# Side-chain replacements in a minibinder against a pyridoxamine 5'-phosphate oxidase N-terminal domain-containing protein

The site on this pyridoxamine 5'-phosphate oxidase N-terminal domain-containing protein mixes charged, polar and nonpolar side chains across helices, strands and loops. A binder must cover the nonpolar ones while compensating any polar groups it takes out of water. The starting design is a helical minibinder of 67 residues.

Target sequence: MKQLVLTILALASITISANAQTNNNMQEVHDFLKKCGTYFIATVEGDQPRVRPFGTVNIFDGKLYIQTGKKKDVAKQIAQNPKIEICAFDGAGQWIRIQAVAVEDVHREAKQSMLDAYPNLQNMYSADDDNTLTLYITEVTATIASFSGEPKVIKF

Starting binder: DEEPSDEEKQAQKKLLVKIVKELGLNSDDDEYQVQLFMDRFSEAKTIDEYRQVARDALAWIRRRLAQ

Here is the predicted structure of the unmutated complex.
Amino acid sequence: MKQLVLTILALASITISANAQTNNNMQEVHDFLKKCGTYFIATVEGDQPRVRPFGTVNIFDGKLYIQTGKKKDVAKQIAQNPKIEICAFDGAGQWIRIQAVAVEDVHREAKQSMLDAYPNLQNMYSADDDNTLTLYITEVTATIASFSGEPKVIKF
Amino acid sequence: DEEPSDEEKQAQKKLLVKIVKELGLNSDDDEYQVQLFMDRFSEAKTIDEYRQVARDALAWIRRRLAQ
């Protein structure tokens, strides 16, 4: 009995450590994008690359979210092909490239968390409208680079 | 009173969103620019800064409509 409890606690500690590393990785990418303020998101429309500025990034329920509207071309493009790339410059000699898959989250709570993080968006969007679109990113490979150092690769 | 009230700032943000929507300026770039102006209205610490944001927003709208 006591040995089994100690074994379960040891396994739980290993699981907690793995989750903490994943959370740290996600937080680092979030913080870099937040520092940049503006980031550019690339999508595809058939065989045509498309790119535009975004400015929202938020961690909620263990996922990294971005936000747009369902009526936008970017939303239609992601619905057809969810592979995206993000690029942003920090204004101080570093940039990030992020390969990811964008996944729609229709839950009201995910939408409201973004609006709480960016209150000015509530002038344009609501968690209860038929337009607000929040997506989390997964299968993330992010590279932080500069001209003078080794790149740092972050995955989650 | 050097800083506009929260109510004045919010009214101006809502007015900007309404004008841009009525003018049909709804590209991804247009929306992002409106978000930046709303941030600048929120961050304005003086009446002069606040008025400068309003002038910049009107200038942007005029340039956009001339395209």

All structures and binding effects described here come from computation, and none is measured. Each mutant is built from, and compared with, the best design so far, called the incumbent. Replacements are always in the binder.

## 1. M38L

M38L, in helix 2, reduces predicted binding. The methionine lies against target N120, N123 and M124 and makes a backbone hydrogen bond to N120. Leucine keeps the asparagine contacts but no longer reaches M124, which binder Q35 now touches, and binder Y32 loses target G55. A shorter, branched side chain may fit this surface less well. The starting design remains the incumbent.

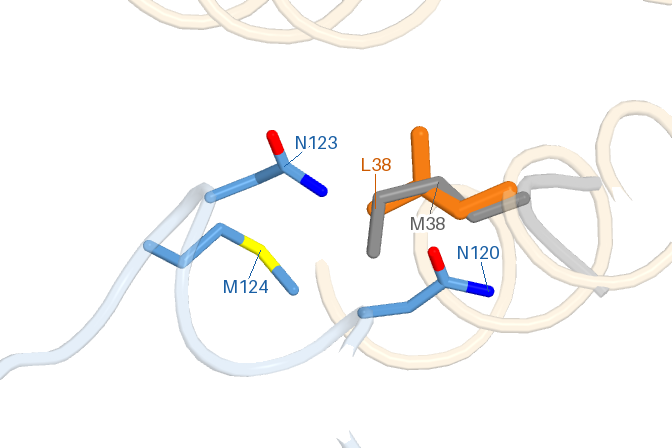
M38L beside target N120, N123 and M124, with the old side chain in gray, the new one in orange and target residues in blue. The close-ups each come from a single predicted structure, whose polar contacts are dashed; the discussion ignores those that don't recur across predictions.

## 2. E31M

With E31M, in helix 2, the modelled interaction gets much weaker. The glutamate forms a salt bridge with target K72, hydrogen-bonds to Y125, and rests against both of these and M124. Methionine offers similar length without the carboxylate, and the mutant cannot be placed reliably on the target. Loss of the polar bonds is the likely cause, and E31 stays.

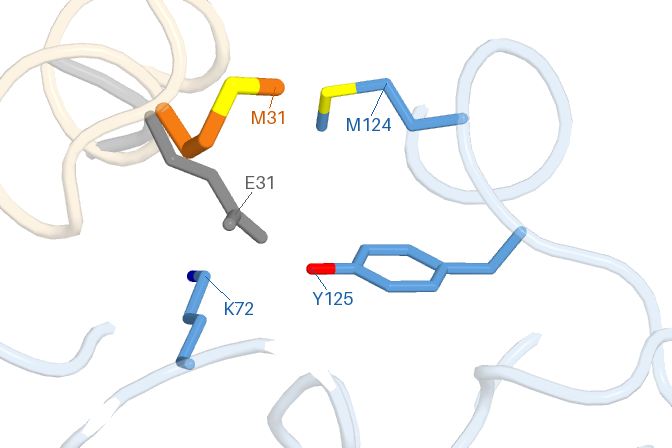
E31M with target K72, M124 and Y125.

## 3. E31Q

E31Q greatly reduces predicted binding, again leaving the binder's position uncertain. Glutamine has nearly the shape of glutamate and can still form hydrogen bonds, but it cannot make a salt bridge with target K72. This suggests that the negative charge itself matters. The mutant is dropped.

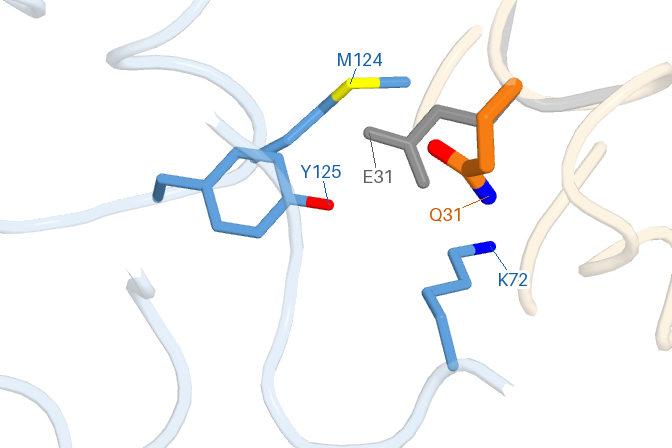
E31Q laid onto the earlier design's pose, near target K72, M124 and Y125.

## 4. Q35M

Q35M, in helix 2, improves predicted binding. The glutamine touches only target L121, whereas methionine spans N120, L121 and M124. A flexible nonpolar chain plausibly suits the leucine and methionine here better than an amide does. Elsewhere, binder D28 gains a salt bridge with target K72, binder Y32 loses target F54 and G55, and binder M38 loses target M124. This mutant becomes the incumbent.

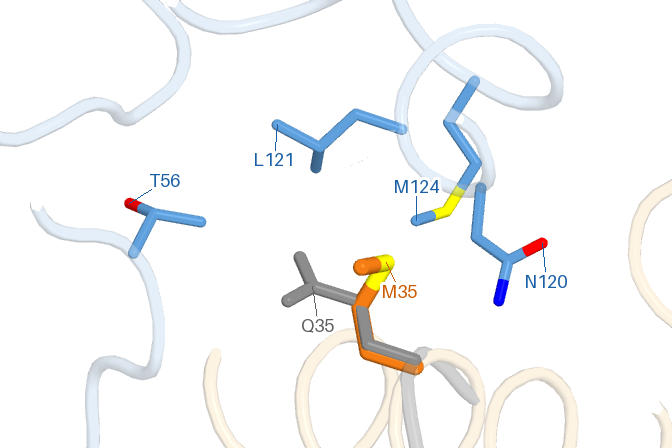
Q35M among target T56, N120, L121 and M124.

## 5. M38L with M35 present

On the new incumbent, M38L makes the modelled interaction weaker. Both side chains now touch target N120 and N123, and the leucine mutant adds a backbone hydrogen bond to N120. The contacts therefore do not explain the decline, and loss of target M124 cannot be a general reason for leucine's poorer showing. M38 is kept.

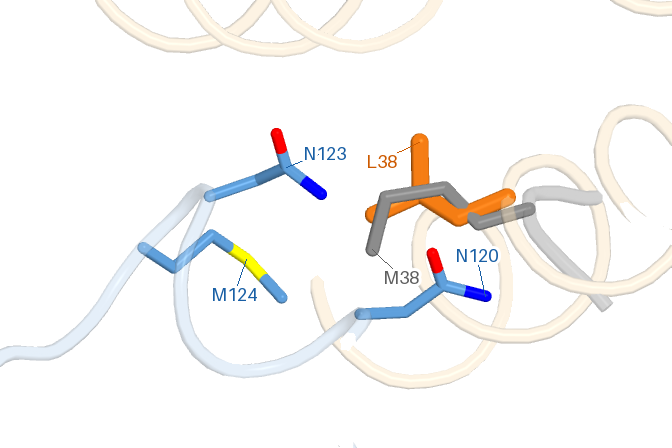
M38L next to target N120, N123 and M124.

## 6. K13V

Predicted binding is sharply reduced by K13V, in helix 1. The lysine lies along target N120 and hydrogen-bonds to it. Valine only grazes target N123, and the binder shifts on the target. Being short and unable to donate a side-chain hydrogen bond, valine probably removes a tether that positions helix 1. The incumbent stands.

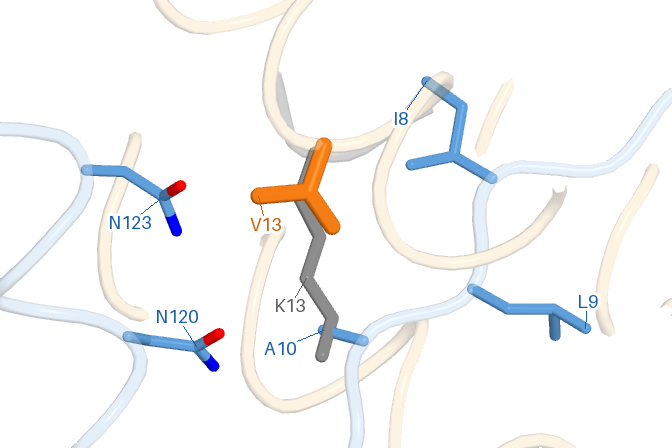
K13V with the old binder laid onto the new pose, showing target I8, L9, A10, N120 and N123.

## 7. K13R and D28P

Together, K13R in helix 1 and D28P in helix 2 make the modelled interaction much weaker. In the incumbent, K13 hydrogen-bonds to target N120, and D28 forms salt bridges with target R52 and K72. The mutant has no dependable bound arrangement. Arginine keeps the positive charge in a bulkier group, while proline removes an acid and constrains the backbone. Either could be responsible, and neither is kept.

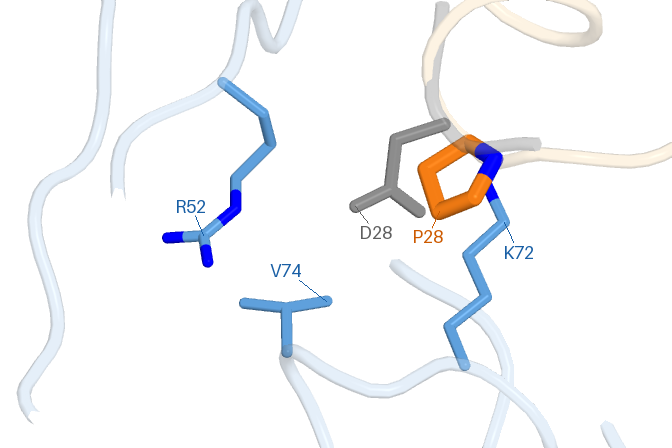
D28P laid onto the earlier design's pose, near target R52, K72 and V74.

## 8. M35A

M35A reduces predicted binding. Methionine covers target N120, L121 and M124, but alanine holds no lasting contact with the target. Taken with Q35M, this suggests that the position needs reach as well as nonpolar character. M35 stays.

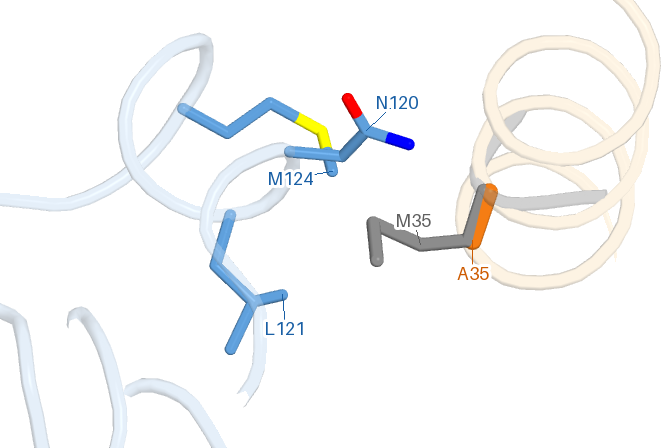
M35A facing target N120, L121 and M124.

## 9. E31P

The modelled interaction gets far weaker with E31P, and no reliable complex emerges. Proline can supply neither the salt bridge to target K72 nor the hydrogen bond to Y125, and it may also distort helix 2. Like methionine and glutamine, it lacks the negative charge. The incumbent is retained.

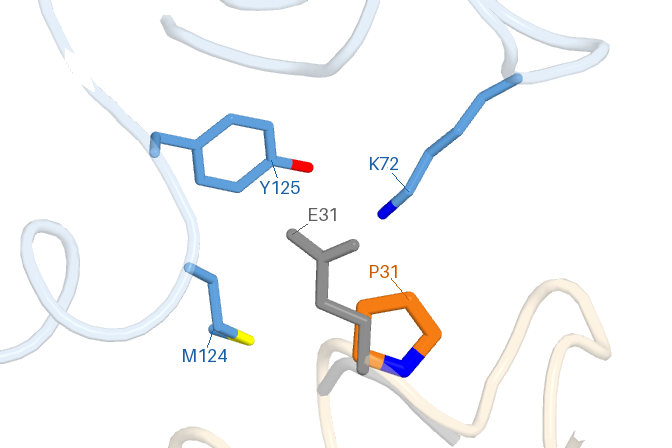
E31P laid onto the earlier design's pose, beside target K72, M124 and Y125.

## 10. Y50L

Y50L, in helix 3, improves predicted binding. Neither tyrosine nor leucine makes sustained contact with the target. Elsewhere, binder E31 loses its packing against target K72 while keeping the salt bridge, and binder S42 loses its hydrogen bond to target N120. These changes do not account for the gain, which may arise within the binder's own fold. The mutant is the new incumbent.

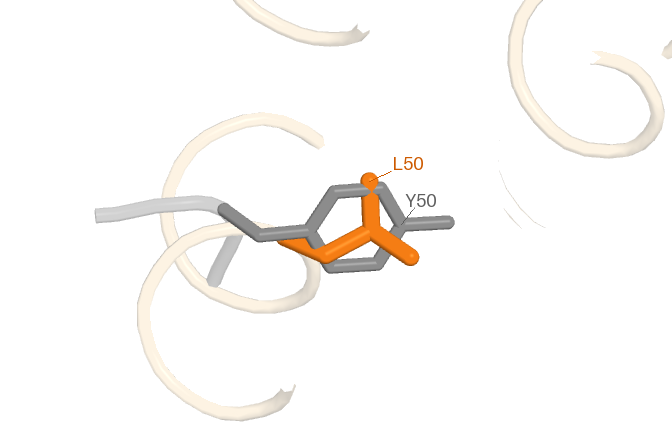
Y50L, with no target residue close enough to be drawn.

## 11. K21N and N26D

With K21N in helix 1 and N26D in the following loop, the modelled interaction gets stronger. Position 21 stays clear of the target before and after. N26 only brushes target K72, whereas D26 makes a backbone hydrogen bond to it, and binder D28 gives up its salt bridge with that lysine. Both replacements make the binder more negative, which may suit target R52 and K72, but their effects cannot be separated. Both are carried forward.

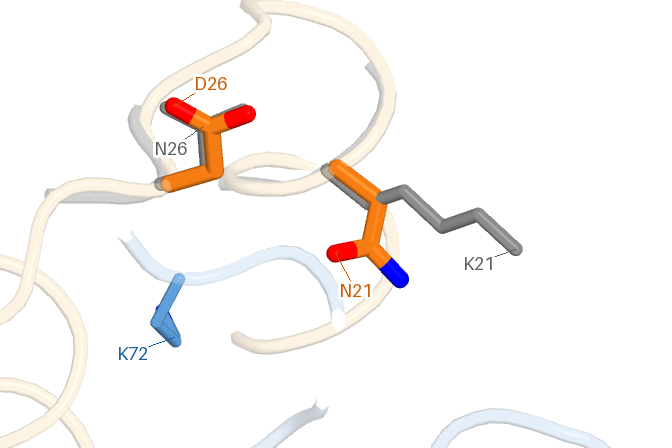
N26D and K21N, shown with target K72.

## 12. E31Q and M35W

E31Q combined with M35W greatly reduces predicted binding. Q31 touches target K72 and M124 but lacks the salt bridge to K72 and the hydrogen bond to Y125. W35 meets target Y118 instead of N120, L121 and M124. Binder D26 also loses its bond to target K72, and binder D28 leaves target R52 for K72. Since E31Q alone is already very damaging, tryptophan's share is unknown. The pair is discarded.

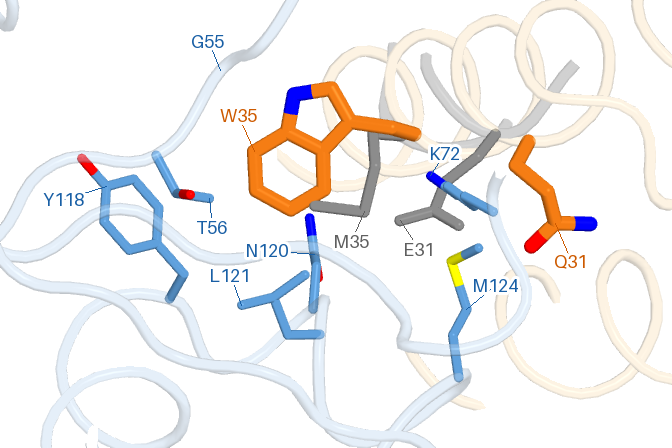
M35W and E31Q with target residues including K72, Y118, N120, L121 and M124.

## 13. V17T and Y32W

V17T in helix 1, paired with Y32W in helix 2, leaves the modelled interaction much weaker. Valine sits against target N123 and M124, while the more polar threonine only skims N123. Tryptophan keeps tyrosine's contact with target T38 and P53 and adds F54 and G55, but loses the hydrogen bond to T38. Binder D26 loses its bond to target K72, and binder D28 parts from target R52 and approaches the like-charged D73. The wider aromatic contact apparently cannot offset these changes, though neither replacement can be singled out. The incumbent stays.

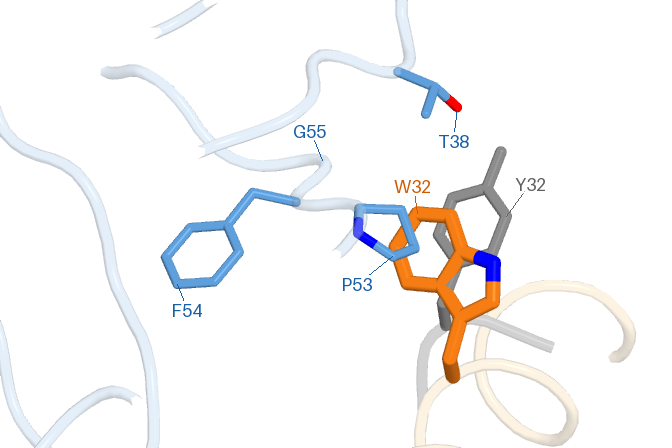
Y32W against target T38, P53, F54 and G55.

## 14. D28Y and D39L

Predicted binding is heavily reduced by D28Y with D39L, both in helix 2. D28 forms a salt bridge with target R52, and D39 hydrogen-bonds to target N120. Tyrosine cannot replace the charge, leucine cannot replace the hydrogen bond, and the mutant's placement is uncertain. One or both losses may be the cause. Both aspartates remain.

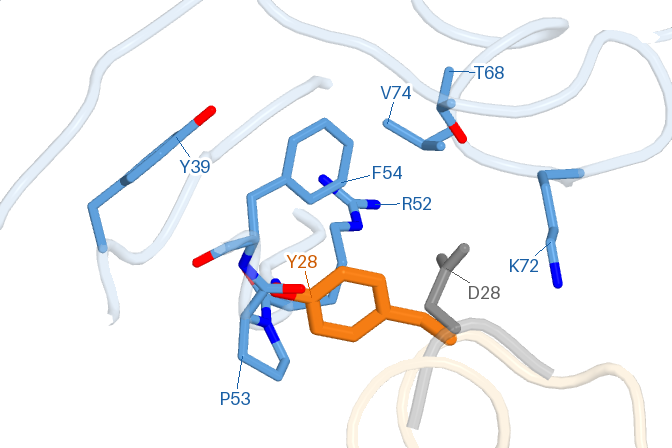
D28Y laid onto the earlier design's pose, among target residues including R52, P53, F54, K72 and V74.

## 15. A54G

A54G, in helix 3, leaves predicted binding essentially unchanged. Neither residue engages the target steadily, and glycine's usual cost to helix stability has no evident effect on the outcome. The incumbent keeps A54.

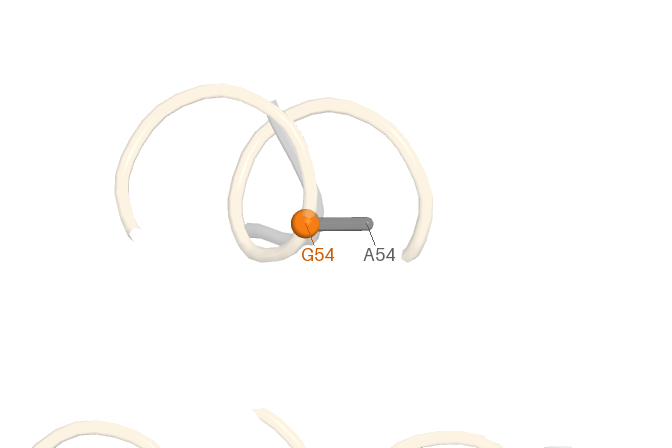
A54G, with no target residue near enough to appear.

## 16. D28E and L36Q

D28E and L36Q, both in helix 2, make the modelled interaction stronger. Glutamate keeps the salt bridge with target R52 and, being one methylene longer, also lies against K72 and V74 and hydrogen-bonds to the backbone of D73 and V74. This brings it close to the negative charge of D73. Q36 lightly touches target T38, where leucine had no persistent contact. Binder E31 and M38 regain packing with target K72 and M124, respectively, while binder M35 loses target N120. The glutamate's reach is a plausible explanation, but it is not tested apart from L36Q. This mutant becomes the incumbent.

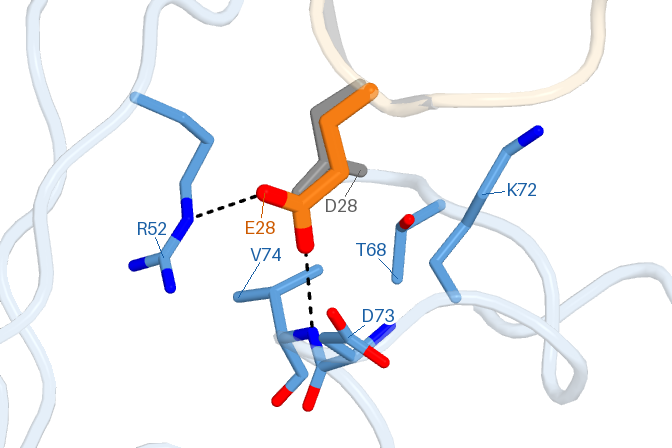
D28E with target R52, T68, K72, D73 and V74.

## 17. D29V

The modelled interaction stays about the same with D29V, in helix 2. Aspartate and valine both make only glancing contact with target P53, so this acid seems to contribute little. The replacement is not adopted.

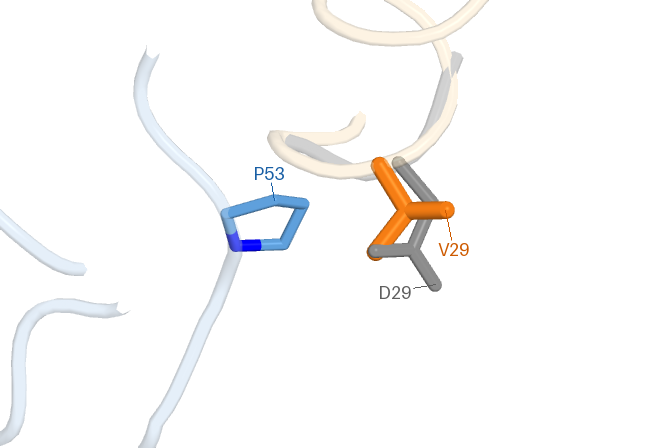
D29V near target P53.

## 18. E28I

E28I greatly reduces predicted binding. Isoleucine touches target R52 and F54, but gives up the salt bridge, the backbone hydrogen bonds to target D73 and V74, and the packing with K72 and V74. Binder V17, E31 and M38 also lose some packing, although M35 regains target N120. Removing the like charge near target D73 evidently does not compensate, which suggests that this position needs its carboxylate. E28 is kept.

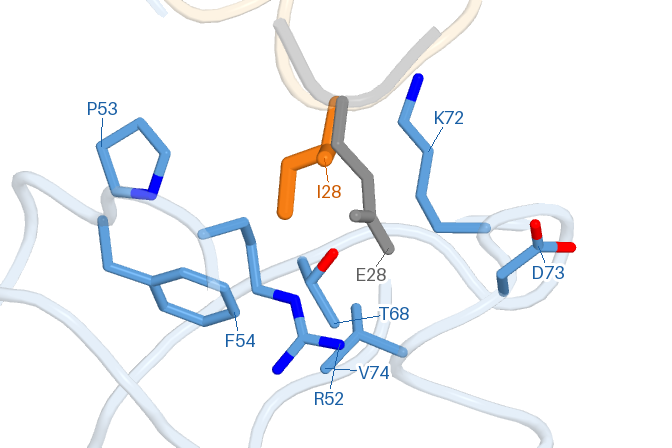
E28I among target residues including R52, F54, K72, D73 and V74.

## The final design and what the target favors

The best design overall is mutant 16, which carries K21N, N26D, D28E, Q35M, L36Q and Y50L. Its predicted binding is greatly improved over the start, and its interface is modelled with confidence.

Final binder: DEEPSDEEKQAQKKLLVKIVNELGLDSEDDEYQVMQFMDRFSEAKTIDELRQVARDALAWIRRRLAQ

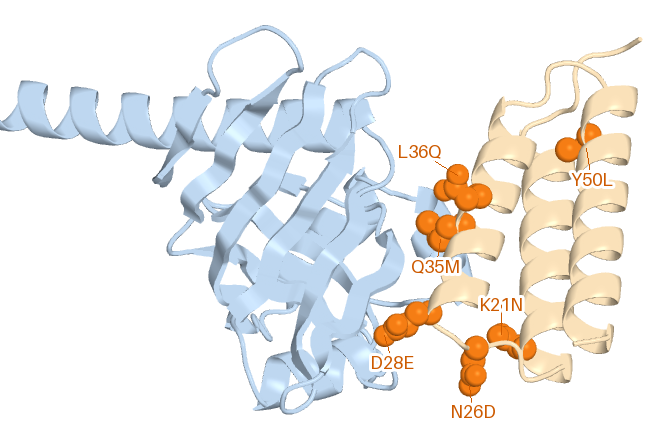
The whole final complex, with the target in pale blue, the binder in pale orange and the side chains that differ from the start as orange spheres.

The predictions favor acidic side chains on helix 2 facing the target's basic residues. Binder E31 pairs with target K72 and hydrogen-bonds to Y125, while binder E28 pairs with target R52 and reaches the backbone of D73 and V74. Toward target L121, M124 and the neighboring asparagines, they favor long, flexible nonpolar chains, with methionine at binder positions 35 and 38. Binder position 13 appears to need a long hydrogen-bond donor such as lysine for target N120.

Binder Q10 and D39 add hydrogen bonds to target N123 and N120, binder D26 and Y32 bond to target K72 and T38, and binder V17 covers target M124, though none of these is tested alone. Binder positions 29 and 54 tolerate the replacements tried, and leucine is preferred to tyrosine at 50, away from the interface. The predictions argue against removing the charge at binder position 28 or 31, shortening the side chain at 13 or 35, and placing leucine at 38.